A tyrosine on a strand of the target, flanked by an isoleucine and a leucine, gave this site a largely hydrophobic face. The target was an HTH LytTR-type domain-containing protein from Emticicia, and the binder an 83-residue helical minibinder.

Target sequence: MKDINYTSMKTNFPMNPSLTLRFLVGGKSKFVRPEEVIFLESKINYTILYLTNGRTYLSARNLQVYENKLMVLPYFFRIHRGIIINMLQIEKIKLDKLSGSVLLQSGEELCISRRRIKEFEARYNAI

Starting binder: MLTMEELLENGRRYLAGELSAGDKHAAAEASLRYVEALASASRDPRQRRLAKRISRRLIEAYEDDDPETFLAALEDLGEVAAE

Predicted complex (target, then binder):
């Protein structure tokens, strides 16, 4: 396995302050800005969003709904069928031709599916 | 992971108006994790379908702040878990 030198956080992309994700909590709408999101995780019948403040949100909508909303932003990437990460929240990357993982600022270490590693590296280097 | 009895107690406290917003979130998440574990462990397609329907009822009741529906879904979950 090659050791990959970690890079400094890439924060130069413009934020889109009008893009928000809407959730229902107790019958009321709550809104989340994309920069608050560390990653999204698909469960059987719902999606969990993990936020920078340590909070999570639960949603009855599937992960694809969120991917469609977030695809206009270059720093969200689906690392496998069940996980979308915010690449601006990556603390460390370990990449190999056959395996890869990211350590997120939340402390989570998540695996990149084998077939997505090449695209991930290209996308991460372009942001 | 909480036991079924602990999930039901959370549901009863929710119905009684005893849970903070944070406790409602924790109750919903614990209940959904239990259903997911049950569905993943089950080899019975009928049980998996029932678990999926219960999971949907739980998350929607939580979103709508509907503790009566939430507790009813937990009671049905207990029946499915007991087989």
């Amino acid at each position: 396995m090659k050791d990959i030198n970690y890079t400094s956080m890439k924060t130069n992309f413009p934020m889109n302050p009008s893009l928000t994700l809407r959730f229902l909590v107790g019958g009321k709408s709550k809104f989340v800005r994309p920069e608050e999101v560390i990653f999204l995780e698909s469960k059987i019948n719902y999606t969990i969003l993990y936020l920078t403040n340590g909070r999570t949100y639960l949603s009855a909508r599937n992960l694809q709904v969120y991917e469609n909303k977030l695809m206009v932003l270059p720093y969200f990437f689906r690392i496998h069928r069940g996980i979308i990460i915010n690449m601006l929240q990556i603390e460390k990357i370990k990449l190999d031709k056959l395996s890869g993982s990211v350590l997120l600022q939340s402390g989570e270490e998540l695996c990149i599916s084998r077939r997505r590693i090449k695209e991930f590296e290209a996308r991460y280097n372009a942001i | 992971m909480l036991t079924m009895e602990e999930l039901l107690e959370n549901g009863r406290r929710y119905l009684a108006g005893e849970l903070s917003a944070g406790d409602k979130h924790a109750a919903a998440e614990a209940s959904l994790r239990y259903v997911e574990a049950l569905a993943s462990a089950s080899r019975d397609p009928r049980q998996r379908r029932l678990a999926k329907r219960i999971s949907r009822r739980l998350i929607e009741a939580y979103e709508d702040d509907d503790p009566e529906t939430f507790l009813a879904a937990l009671e049905d979950l207990g029946e499915v878990a007991a087989e």

The binder's second and third helices lay across those target residues, Y46, I44 and L58. Each candidate was made from the template, the best design so far, and compared with it. All structures were modeled, so every effect on binding is a prediction, not a measurement.

The first candidate changed A to P at position 39 and I to F at position 59. The binder's A39 had grazed target I44, while I59 had nestled among target Y46, L58, S59 and A60. Per the model, the pair probably impaired recognition severely. No reliable pose emerged; proline may have disrupted helix 2, or phenylalanine may have been too bulky.

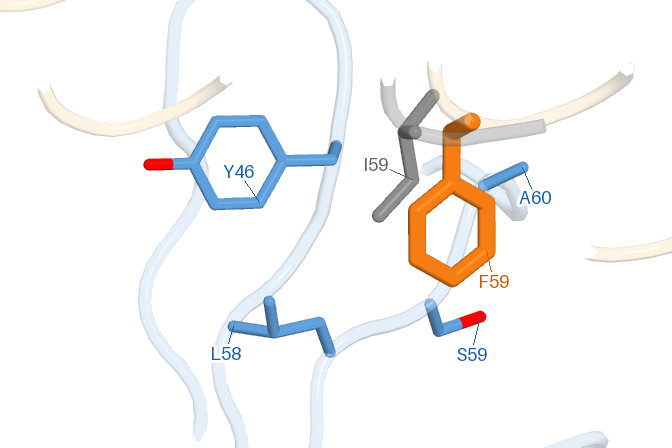
I to F at position 59 with target Y46, L58, S59 and A60, showing the old side chain gray, the new orange and target residues blue. Only one of the repeated predictions is pictured each time, with dashes for its possible hydrogen bonds; the discussion ignores those that don't recur across predictions.

Next, I to F at position 59 came with A to G at position 28, where alanine had skimmed target L58. Predicted affinity fell sharply. The binder again could not be placed confidently, casting suspicion on the shared phenylalanine, although glycine can also destabilize a helix.

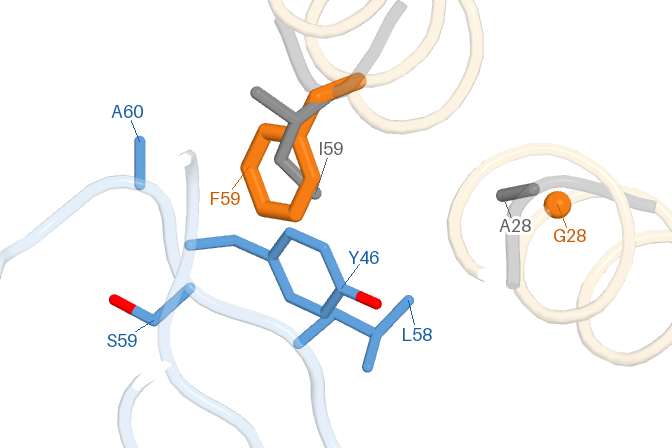
I to F at position 59 and A to G at position 28, with target Y46, L58, S59 and A60.

A to V at position 39 enlarged the alanine that grazed target I44. The computed effect on binding was an improvement, and this became the template. Valine rested against I44, probably filling a hydrophobic gap, though the binder's S55 stopped packing against target N45.

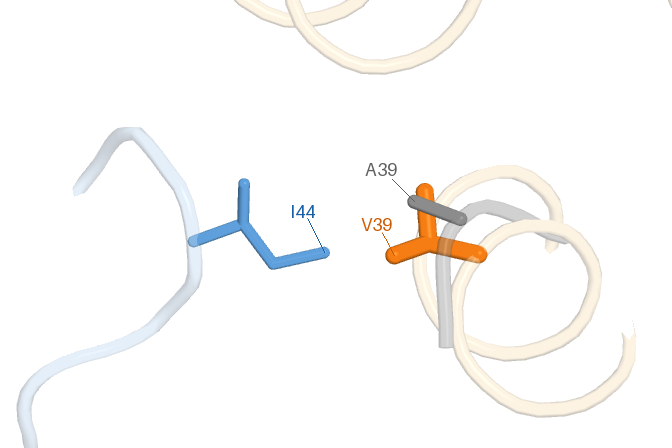
A to V at position 39, with target I44.

H to I at position 25 was paired with E to W at position 36. The histidine had hydrogen-bonded to target T56 and leaned on L58; the glutamate had lain against target I44 and Y46, hydrogen-bonding to the latter. The modeled complex seemed far more loosely bound. No credible pose remained, perhaps because neither replacement could reproduce those bonds.

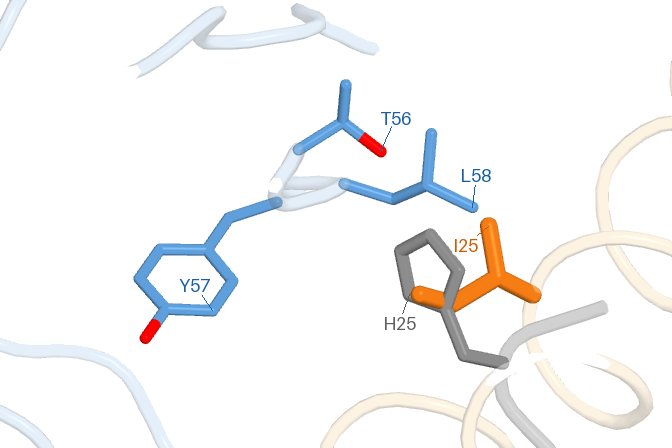
H to I at position 25, with target T56, Y57 and L58.

E to A at position 36 shortened that same partner of target I44 and Y46. In the model, recognition probably suffered greatly. Alanine only brushed I44 and lost Y46, suggesting that this position needed reach and a polar tip.

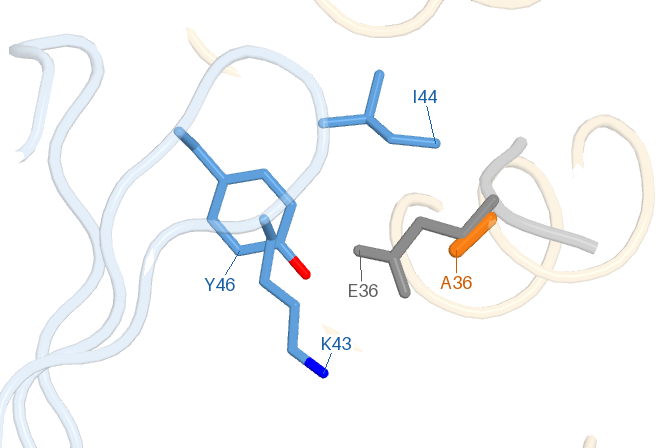
E to A at position 36, with target K43, I44 and Y46.

R to Q at position 33 and L to R at position 50 altered residues without steady target contacts. Together they raised predicted affinity and entered the template. Neither new residue engaged the target, while the binder's E36 left target Y46 for a hydrogen bond to the I44 backbone. The contacts offered no clear explanation.

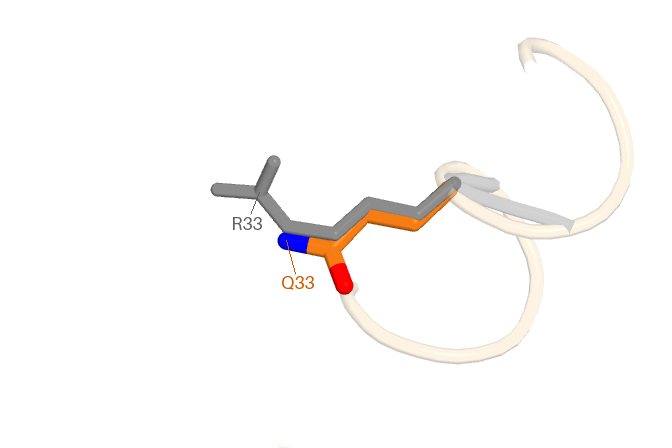
R to Q at position 33, with no target residue close enough to draw.

R to H at position 56 replaced an arginine lying against target N45. Judged against the template, the result was a reduction in predicted binding. Histidine scarcely reached N45, and the binder's E36 switched back to target Y46, but neither shift was necessarily the cause.

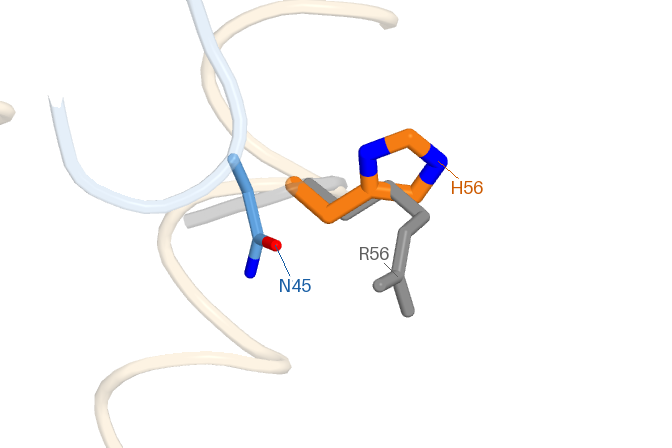
R to H at position 56, with target N45.

H to Y at position 25, the partner of target T56 and L58, accompanied D to T at position 65, a loop residue resting on target G26. The modeled complex seemed about as tightly bound, and the template stayed. Tyrosine kept both partners and added target V25 and Y57, while threonine merely skimmed G27. The binder's Y62 gained hydrogen bonds to the target backbone, but it and I59 left target L58, so gains may have offset losses.

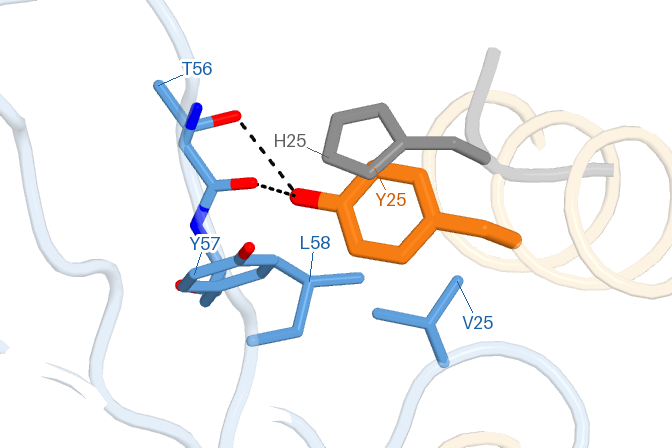
H to Y at position 25, with target V25, T56, Y57 and L58.

Another candidate combined H to W at position 25, beside target T56 and L58, with D to L at position 64, which had brushed target L24 and G27. Per the model, recognition was probably much impaired. Leucine stayed peripheral, and tryptophan kept both neighbors but bonded to the backbone of T56 instead of its hydroxyl. That exchange may have mattered, though neither mutation was isolated.

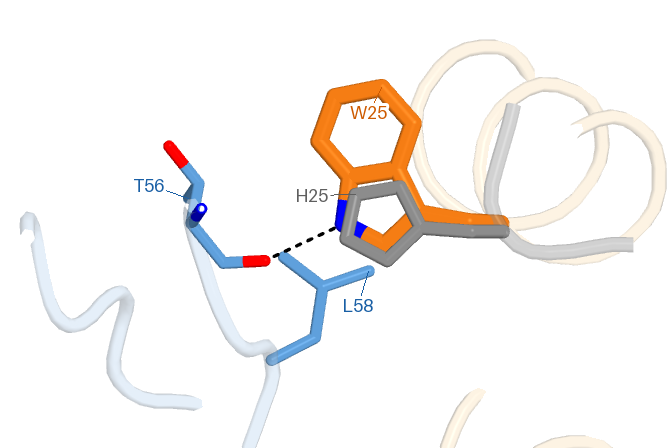
H to W at position 25, with target T56 and L58.

H to E at position 25 replaced the same histidine, alongside K to G at position 52, whose lysine had covered target I44 and bonded through its backbone to target N45. These mutations greatly lowered computed affinity. Glutamate only skirted target R55 through L58, and glycine kept just the backbone bond. Lost packing on both helices was a plausible cause.

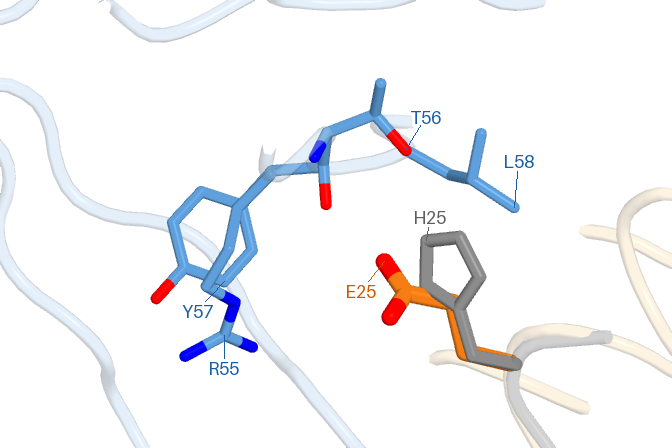
H to E at position 25, with target R55, T56, Y57 and L58.

K to H at position 52, against target I44 and N45, came with E to V at position 60, in light contact with target A60. The predicted effect was reduced binding. Both positions kept their contacts, but the binder's E36 lost target K43 and I44, possibly an indirect cost.

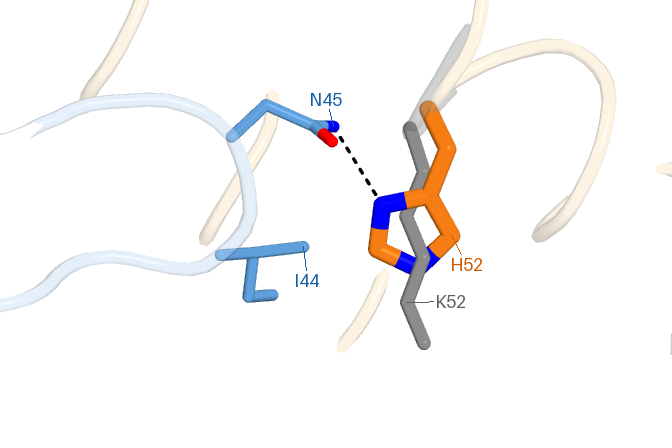
K to H at position 52, with target I44 and N45.

E to Q at position 63 altered a residue that touched target L24 and A60 and bonded to the backbones of G27 and A60. The complex seemed much looser in the model. Glutamine preserved those bonds and lost only the packing on A60, hinting that the negative charge itself mattered.

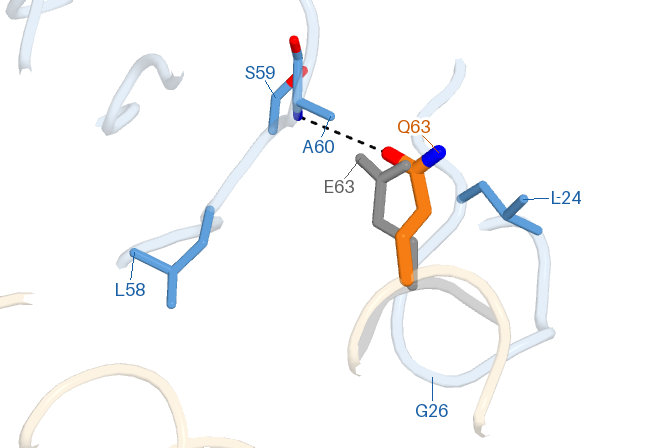
E to Q at position 63, with target L24, G26, L58, S59 and A60.

V to M at position 39 and I to E at position 59 changed the binder's contact with target I44 and its seat among target Y46, L58, S59 and A60. Modeled recognition probably deteriorated severely. No dependable pose was found. Burying a charge in that hydrophobic seat was a likely penalty, though methionine could have contributed.

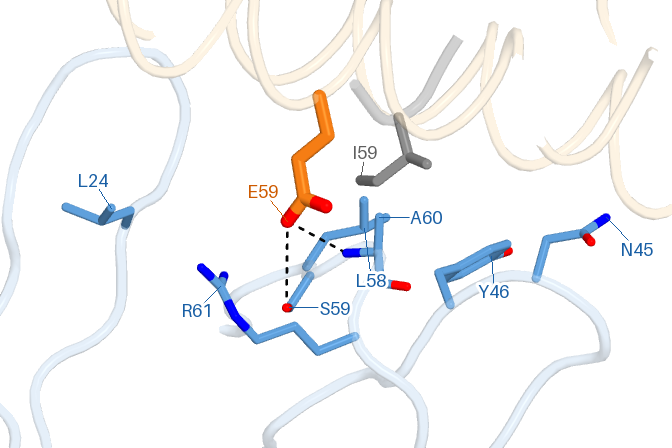
I to E at position 59, with target residues including Y46, L58, S59 and A60.

E to Q at position 29 neutralized a residue at the fringe of target T56 and L58. Predicted affinity was essentially unchanged, and the template was kept. Glutamine only grazed target I48 and L58, consistent with a marginal role.

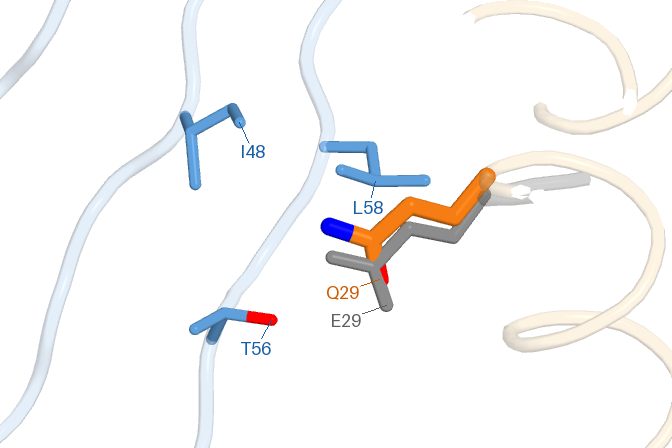
E to Q at position 29, with target I48, T56 and L58.

E to S at position 29, on that fringe, was joined by R to G at position 56, which had leaned on target N45. The computed effect was about neutral, and neither was adopted. Serine brushed target L58 and glycine hardly met N45, so lost packing alone seemed unable to explain the earlier result with histidine at position 56.

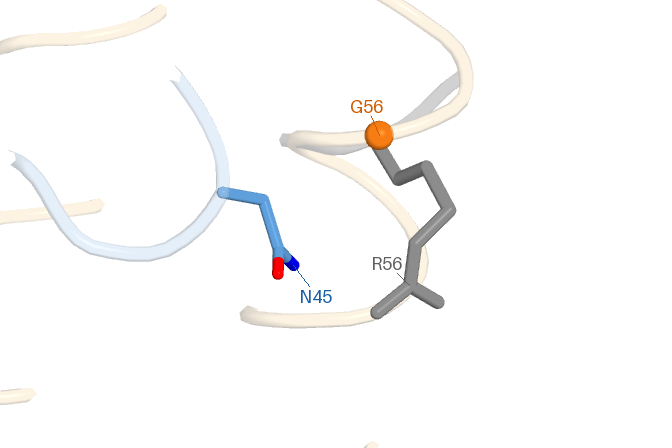
R to G at position 56, with target N45.

E to T at position 29 changed the fringe residue again, with S to N at position 55, whose serine had hydrogen-bonded to target N45. The predicted complex seemed about as tight, leaving the template in place. Threonine skimmed target L58, and asparagine bonded to the target's I44 backbone, perhaps an even trade. The binder's E36 left I44 and formed a salt bridge with target K43.

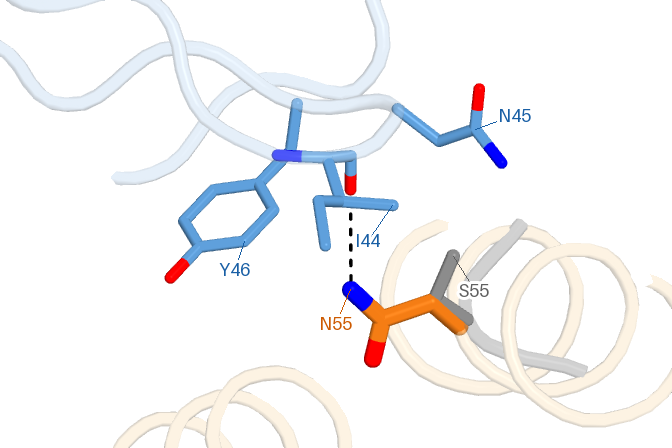
S to N at position 55, with target I44, N45 and Y46.

K to L at position 52 replaced the lysine contacting target I44 and N45. Per the model, this probably impaired recognition. Leucine retained both contacts, but the binder's I59 slipped off target Y46. Lysine's charge or flexibility may have counted.

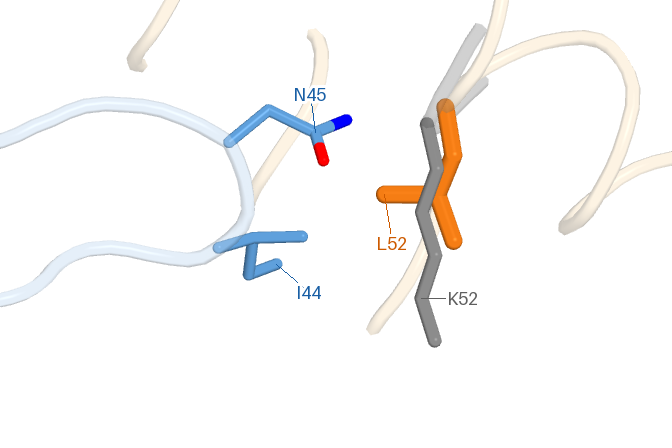
K to L at position 52, with target I44 and N45.

V to I at position 39 and D to Q at position 65 lengthened the residues against target I44 and G26. Expected affinity dropped steeply. Both contacts persisted, and the binder's E36 moved its hydrogen bond to target Y46, a shift also seen in a neutral candidate. The contacts did not explain the loss.

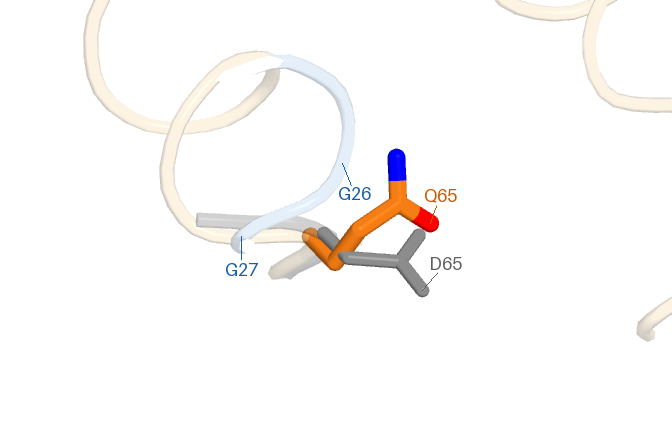
D to Q at position 65, with target G26 and G27.

E to S at position 29 returned with E to H at position 60; the first glutamate had grazed target T56 and L58, the second target A60. The effect on predicted binding was an improvement, and both were kept. Serine barely reached L58, whereas histidine settled against A60. That packing may have helped, but histidine was never tested alone.

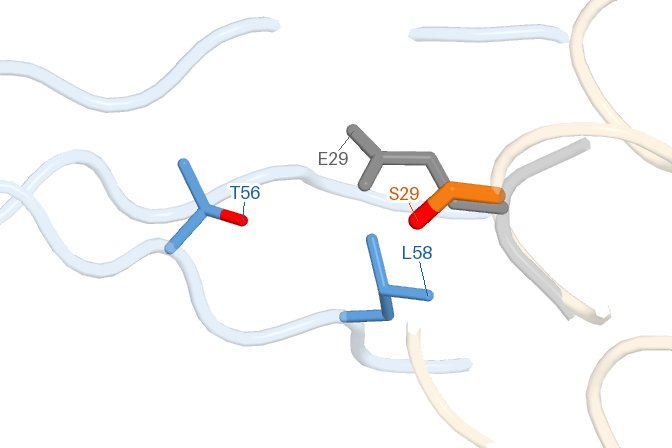
E to S at position 29, with target T56 and L58.

This candidate was the best overall, carrying S29, Q33, V39, R50 and H60. It had a confidently modeled interface and was predicted to bind far better than the start.

Final binder: MLTMEELLENGRRYLAGELSAGDKHAAASASLQYVEALVSASRDPRQRRRAKRISRRLIHAYEDDDPETFLAALEDLGEVAAE

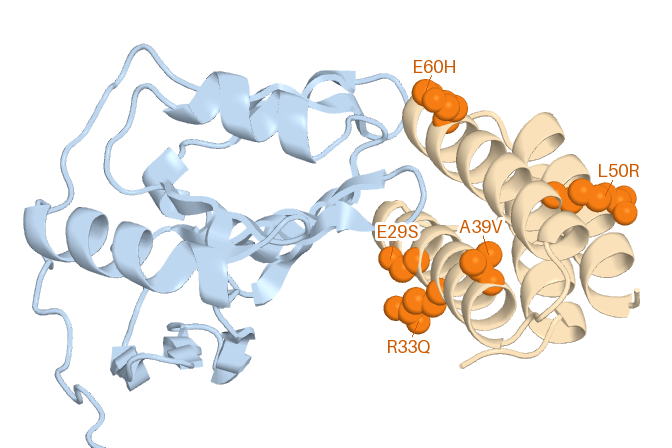
The final complex, with the target pale blue, the binder pale orange and side chains differing from the start as orange spheres.

The predictions favored a binder with compact hydrophobic side chains at the center: isoleucine at position 59 against target Y46 and L58, and valine at 39 against target I44. Around these, they favored histidine or possibly tyrosine at 25 to bond with the target's T56 hydroxyl, glutamate at 36 and lysine at 52 beside target I44, and glutamate at 63 near target L24 and A60. Histidine at 60 appeared useful, and positions 29 and 55 tolerated the polar alternatives tried. The predictions argued against truncating the binder's E36, neutralizing its E63 or K52, or placing histidine at 56. Less certainly, since the evidence came from paired mutations, they also disfavored bulk or charge at 59 and proline or larger side chains at 39.